Designing a small helical binder against a bacterial Fido domain

A surface that mixes charge with grease poses an awkward chemical problem. Lysines and arginines like to stay wet, exposed backbone needs hydrogen-bond partners, and hydrophobic side chains prefer to be covered. The site considered here, on a bacterial Fido domain-containing protein, presents all of these close together to a 77-residue minibinder.

The target sequence is: MAKRPGETSYKETAFGIIPRSKLIPLEIEGIKRAWDFVLKKSAKNKLPLATSFIKKAHQVGFGWIFPELGGKFRKINVTVSKHTPPKFYFVSQEMDNFTKDLQVRIKHLPKIEDEKFINELISLLAWSHHKFLWIHPFQDYNGRIGRLLINIILLNLNLPPIELKVETTAGRKKYVKALQLADSHNYIKLENIFNSAIDEMANELNSKK

The starting binder is: MEKLKSEFSSKQLVEIILDALVEADPNFSDFAKEVRESDLSADEALAEALEMLEIGISYGDVGITISDLEAHGEYYK

Predicted complex (target, then binder):
């Protein structure tokens, strides 16, 4: 049977059963909506680092596409790489423990003027990004929300957002390998990725002068 | 995934996985081209495709399911 362009996989959405090719633009708009929500909230108040805020960001981004999934933790068990994330009935507890730990670690960061600040920030970003993905709290879009979380943390600290390079084959492989090493508590490669992203952000700010 | 391995050769599985990846995210097109144009054996190509599939499934960046892979497999039966 010959394939039809973009019609091999179908997904049930708020817009009916559509092919994956028609889902892609909706997903792009979804993460844009989540980002715009975060930016609007940040402009008014310091961003909360609570579980409920992460769920709200997911709901804003993807609940209009998938009403039964957006903003809701998974109700299935999954396997991520070679590890098994928490059972679905522990996800809420794991996320609450994570966001409490995150808030404590942020409170204990050195002041921005301290020579240790940037290295401790990089360590915190690597830990938090990996821990979120390790828990895998949603049924889908964990990668997108996990990368948004990096910028929620940076905005909470009054720092500019960064972008991870996951759009090329080489970048994706480096990113996944770094996360796999972090499964074994080796954060060196993931920290290098964050260091590079911060350097690129700093270079971009300088080039605008 | 063990069911798919029992139903298809390594060469067929490579094509099934690459098709699913590109359908889910066009940014996988460069990877698919590299694998298809490589001098890799079927087993080596399958190892590369499976590793890249982990990106789409394991870290929640691209929602590829076993059902998606089975749908693509129907074109090779």

All structures and binding outcomes here come from computation, and none has been measured in an experiment. Each mutant makes one edit to the current lead, the best design so far, and is compared with it.

Q: In the starting design, I55 on the binder's fourth helix rests against target V176. What does I55W do?

A: Predicted affinity rises sharply, and this mutant becomes the current lead. W55 keeps V176 and also reaches target V166, R172 and Y175. The broad indole ring probably covers hydrophobic surface that isoleucine leaves open. Binder S58 stops packing against target V80 and S81, but the trade is evidently favorable in the model.

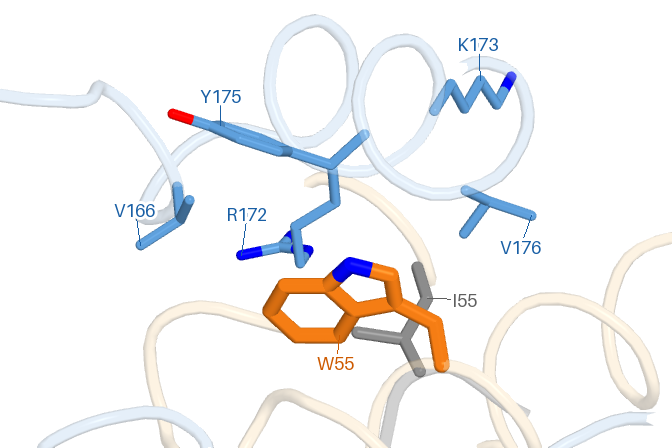
The I55W edit beside target V166, R172, K173, Y175 and V176, with the old side chain gray, the new one orange and target residues blue. Each close-up shows one of several predicted models, with close polar atoms joined by dashes; some don't hold up in repeat predictions, and the text doesn't count them.

Q: Binder D61, in the loop after helix 4, hydrogen-bonds to the backbone of target N142, G143 and R144 and forms a salt bridge with R144. It also lies near the like charge of target D140. How does D61Y fare?

A: The mutant is far less likely to bind, by the model, and is dropped. No reliable bound arrangement emerges, so there are no new contacts to read. Backbone NH groups at the start of a helix make a natural nest for a small anion, and a bulky, neutral tyrosine presumably cannot take its place.

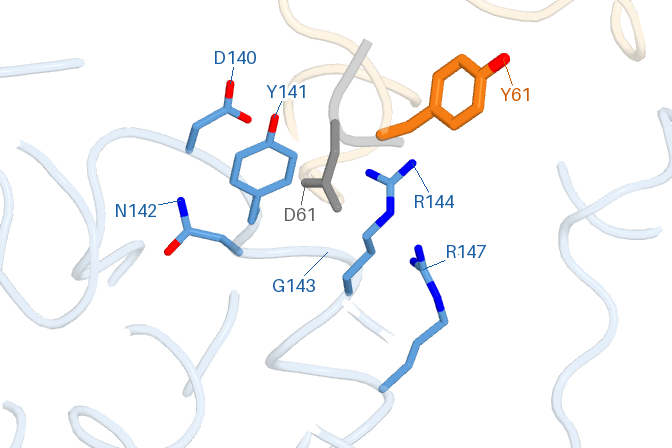
D61Y laid onto the earlier design's pose, with target D140 to R144 and R147.

Q: What about D61N, which offers that same stretch of target backbone and R144 a neutral side chain of similar size?

A: This edit is also predicted to impair binding severely, and D61 stays. Again the model cannot place the binder with confidence. Since asparagine is nearly the same shape as aspartate, bulk alone cannot account for both results. The nest appears to need the carboxylate, even with D140 nearby.

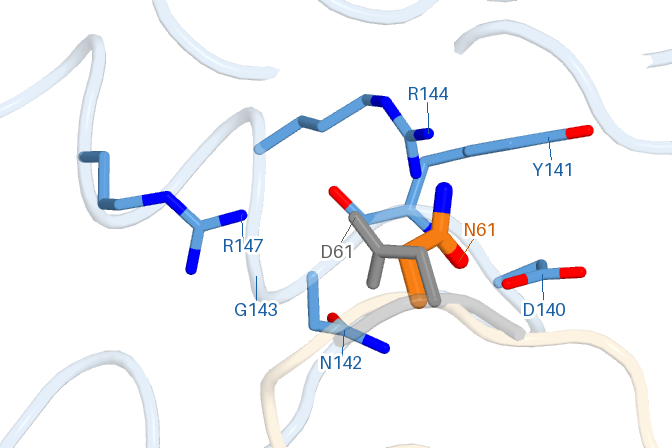
D61N laid onto the earlier design's pose, with target D140 to R144 and R147.

Q: On binder helix 2, E23 hydrogen-bonds to the backbone of target T8 and S9 and to the T8 side chain. What happens with E23A?

A: Predicted binding is much weaker, so the edit is discarded. A23 only grazes target R20. New contacts elsewhere, including a salt bridge from binder D19 to target R4, do not compensate. The glutamate probably pins the target's N-terminal loop, which a methyl group cannot do.

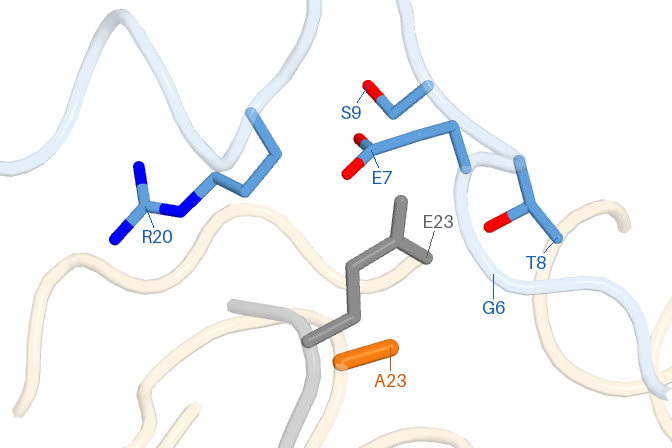
The E23A edit with target G6, E7, T8, S9 and R20.

Q: Y75, near the end of binder helix 5, lies against target K3 and T8. What comes of Y75N?

A: It is predicted to improve binding, and the current lead now carries both W55 and N75. The asparagine merely brushes T8, so the contacts do not explain the gain. Possibly a large ring is awkward beside the target's N-terminal tail.

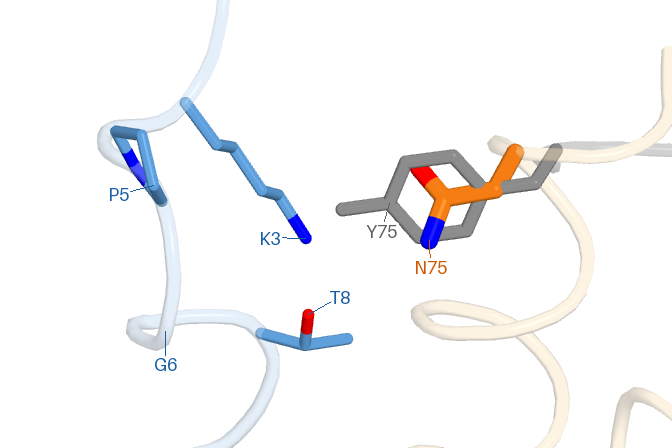
The Y75N edit with target K3, P5, G6 and T8.

Q: G60, in the binder loop just before D61, makes only glancing contact with target R144. How does G60F change things?

A: The mutant is more likely to bind, by the model, and F60 joins the current lead. Its ring settles against target V166, R172, Y175 and V176, the patch that W55 has been covering. W55 gives up V166 and R172, keeps V176 and picks up K173. The likely benefit is that two aromatic side chains cover this surface more fully than one.

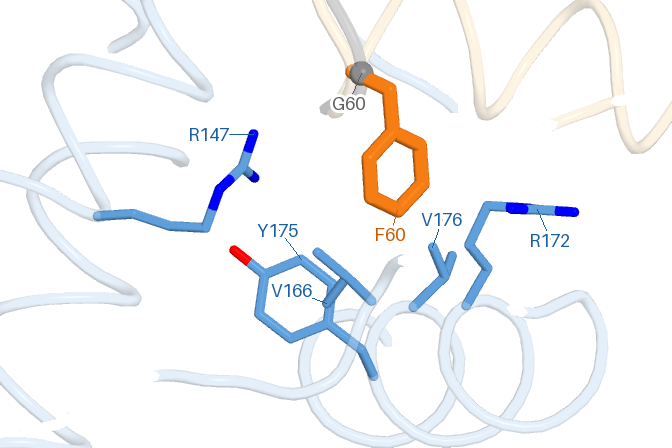
The G60F edit with target R147, V166, R172, Y175 and V176.

Q: In the same binder loop, V62 hydrogen-bonds to target R20 through its backbone. What is the effect of V62W?

A: Predicted affinity falls steeply, and valine is retained. W62 keeps the backbone bond and gains no target contact, while binder E23 loses its packing against target T8, and binder D30 against target T169. The cause is unclear, though a tryptophan may crowd the binder's own structure and disturb how the loop is presented.

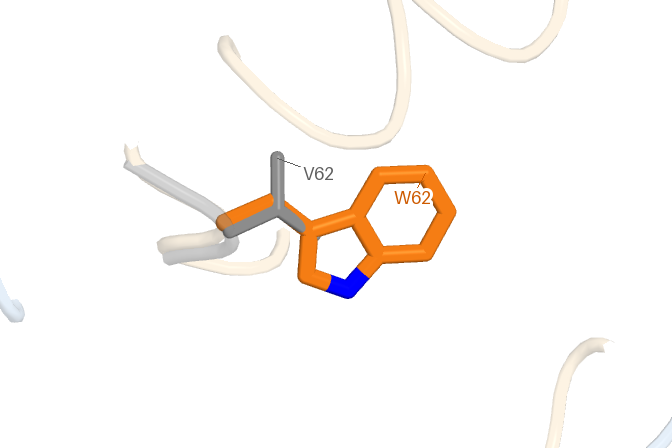
The V62W edit, with no target residue close enough to be drawn.

Q: F28, on binder helix 3, leans on target R172. Where does F28Y leave the design?

A: The edit is predicted to be harmless but brings no gain, so F28 remains. Y28 meets R172 just as phenylalanine does. The ring seems to supply the contact, with the added hydroxyl contributing little.

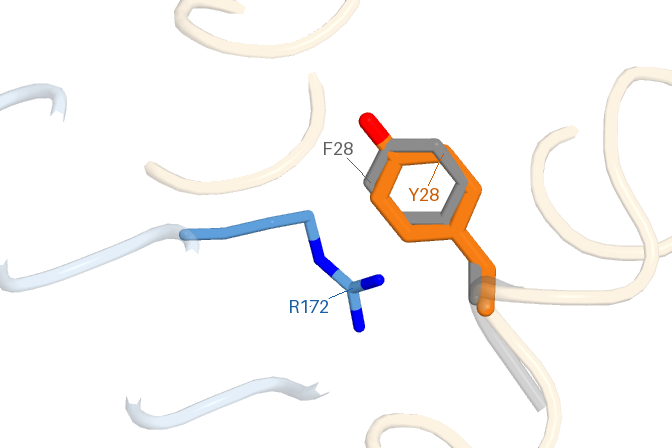
The F28Y edit with target R172.

Q: Binder N75 only just reaches target T8. What does N75E do?

A: Predicted binding is about the same, and the current lead keeps N75. E75 has no lasting contact with the target. That suggests the earlier gain here comes from removing tyrosine, and owes little to any particular bond made by asparagine.

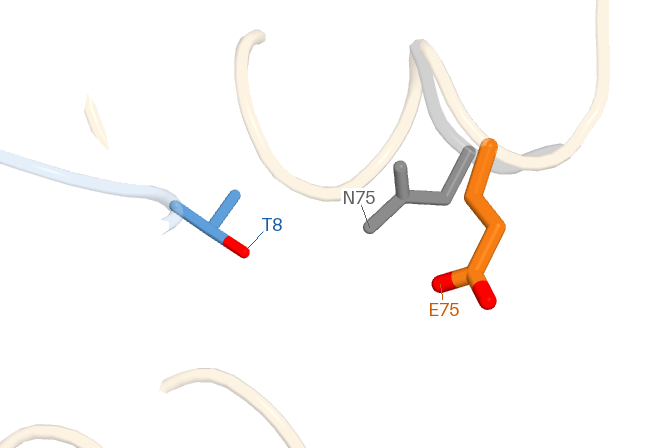
The N75E edit with target T8.

Q: Y59, at the end of binder helix 4, nestles among target V80, S81, V176 and L179, and its backbone hydrogen-bonds to target R147. How does Y59D turn out?

A: It is predicted to be very harmful and is not kept. D59 preserves the R147 bond and touches V176, but loses V80, S81 and L179. Binder S58 also loses its hydrogen bond to the S81 backbone. A short, charged side chain probably leaves this largely hydrophobic space unfilled and is costly to strip of water.

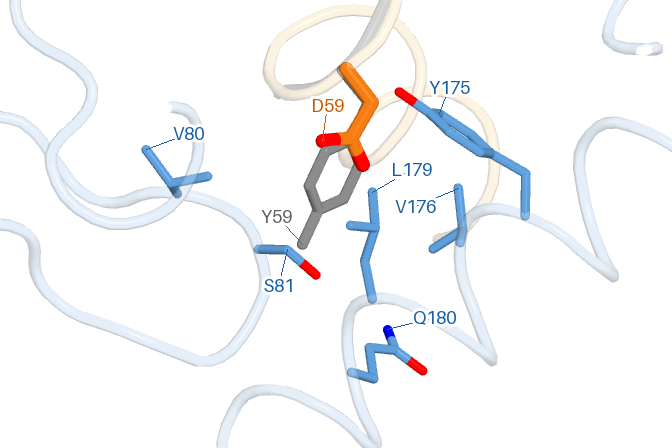
The Y59D edit with target V80, S81, Y175, V176, L179 and Q180.

Q: D30, on binder helix 3, touches target T168, hydrogen-bonds to the backbone and side chain of T169, and pairs with R172. What follows from D30E?

A: Predicted affinity holds roughly level, and D30 stays. E30 keeps the T168 contact and the hydrogen bonds to T169, but not the salt bridge. Either acid seems able to serve T169, and the pairing with R172 looks dispensable.

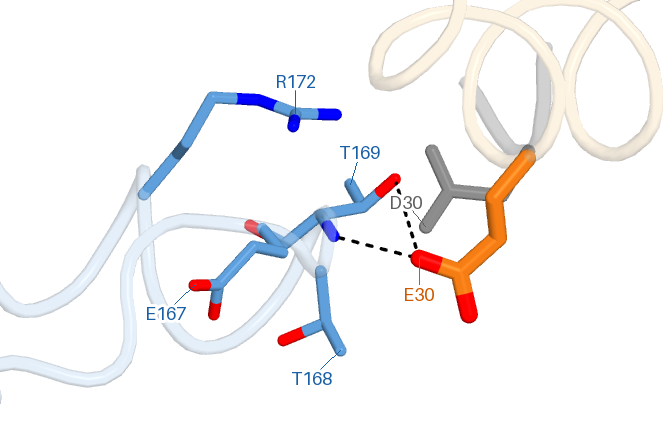
The D30E edit with target E167, T168, T169 and R172.

Q: M52, on binder helix 4, lies along target K173. How does M52Q compare?

A: The mutant is about as likely to bind, by the model, so it is set aside. Q52 skims target T169 and R172. Binder E48 loses its salt bridge to K173 while binder E51 gains one to target K177, and these shifts may roughly cancel.

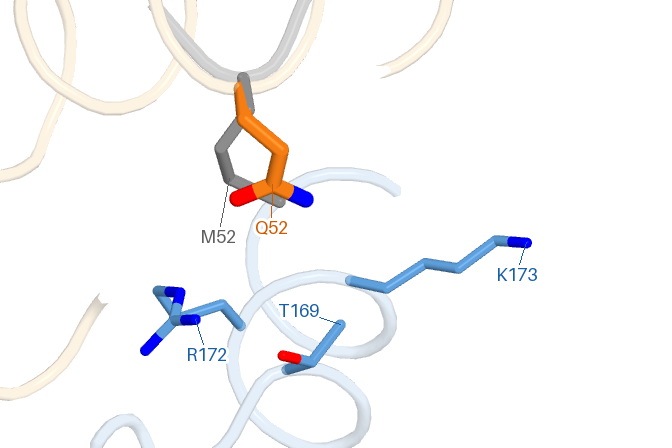
The M52Q edit with target T169, R172 and K173.

Q: Binder E48, on the same helix, forms a salt bridge with target K173. What happens with E48D?

A: The edit is predicted to be neutral, leaving the current lead unchanged. The shorter D48 makes no consistent target contact. The lost bridge is probably worth little, as is common for ion pairs that compete with water.

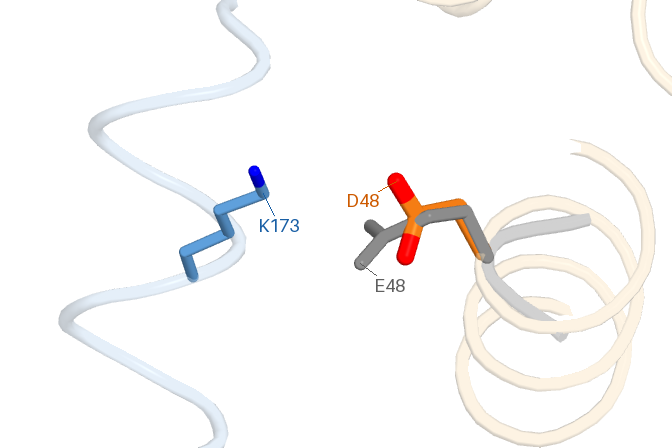
The E48D edit with target K173.

Q: E54, also on binder helix 4, sits against target S81. What is the result of E54N?

A: Predicted binding hardly moves, and E54 is kept. N54 has only a faint contact with S81, while binder D61 adds a hydrogen bond to the backbone of target Y141. Neither length nor charge seems to matter much at position 54.

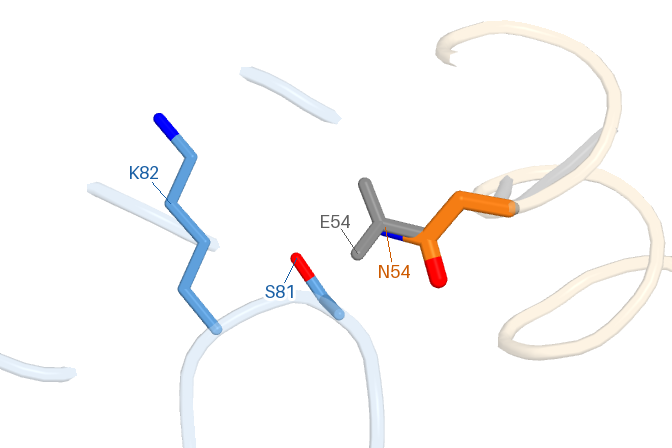
The E54N edit with target S81 and K82.

Q: Binder loop residue G63 uses its backbone to hydrogen-bond with target K11 and R20. What does G63D bring?

A: Predicted affinity is essentially unchanged, so glycine stays. D63 keeps those bonds and adds a salt bridge to K11, but it also approaches the negative charge of target D140, and binder V62 loses its bond to R20. Attraction and repulsion plausibly offset each other.

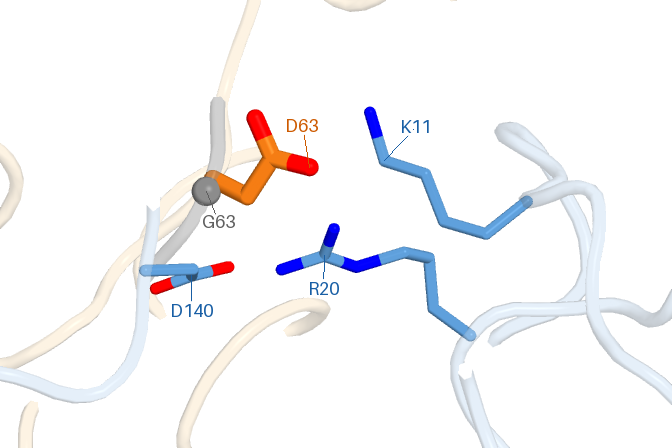
The G63D edit with target K11, R20 and D140.

The best design overall carries I55W, G60F and Y75N. It is far more likely to bind than the starting design, by the model, and its interface is predicted with confidence.

Its sequence is: MEKLKSEFSSKQLVEIILDALVEADPNFSDFAKEVRESDLSADEALAEALEMLEWGISYFDVGITISDLEAHGENYK

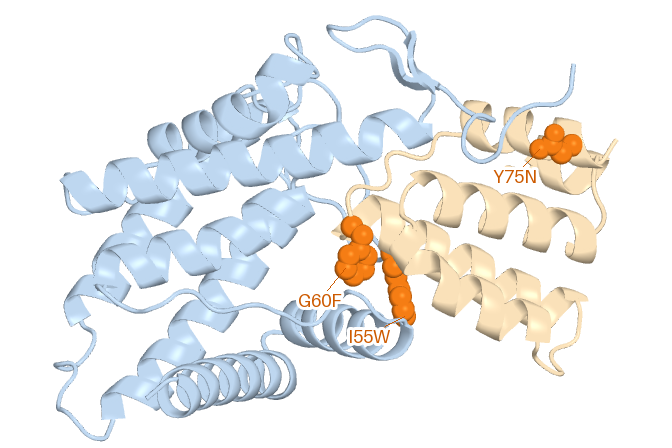
The whole final complex, with the target pale blue, the binder pale orange and the side chains that differ from the start shown as orange spheres.

For this target, the predictions favor a binder with two acidic anchors and an aromatic cluster. Binder D61 supplies a carboxylate to the backbone of target N142 to R144, where neither a neutral amide nor a ring substitutes. Binder E23 supplies hydrogen bonds to target T8 and S9. Binder W55 and F60 together cover target V166, Y175, V176 and the neighboring R172 and K173, while binder Y59 spans target V80 to L179.

The predictions argue against stripping either anchor, putting a short acid at binder position 59, or putting tryptophan at 62. At 75 they prefer a smaller polar residue to tyrosine. Binder positions 28, 30, 48, 52, 54 and 63 each tolerate the one substitution tried, and the salt bridges gained or lost there make little net difference to predicted binding.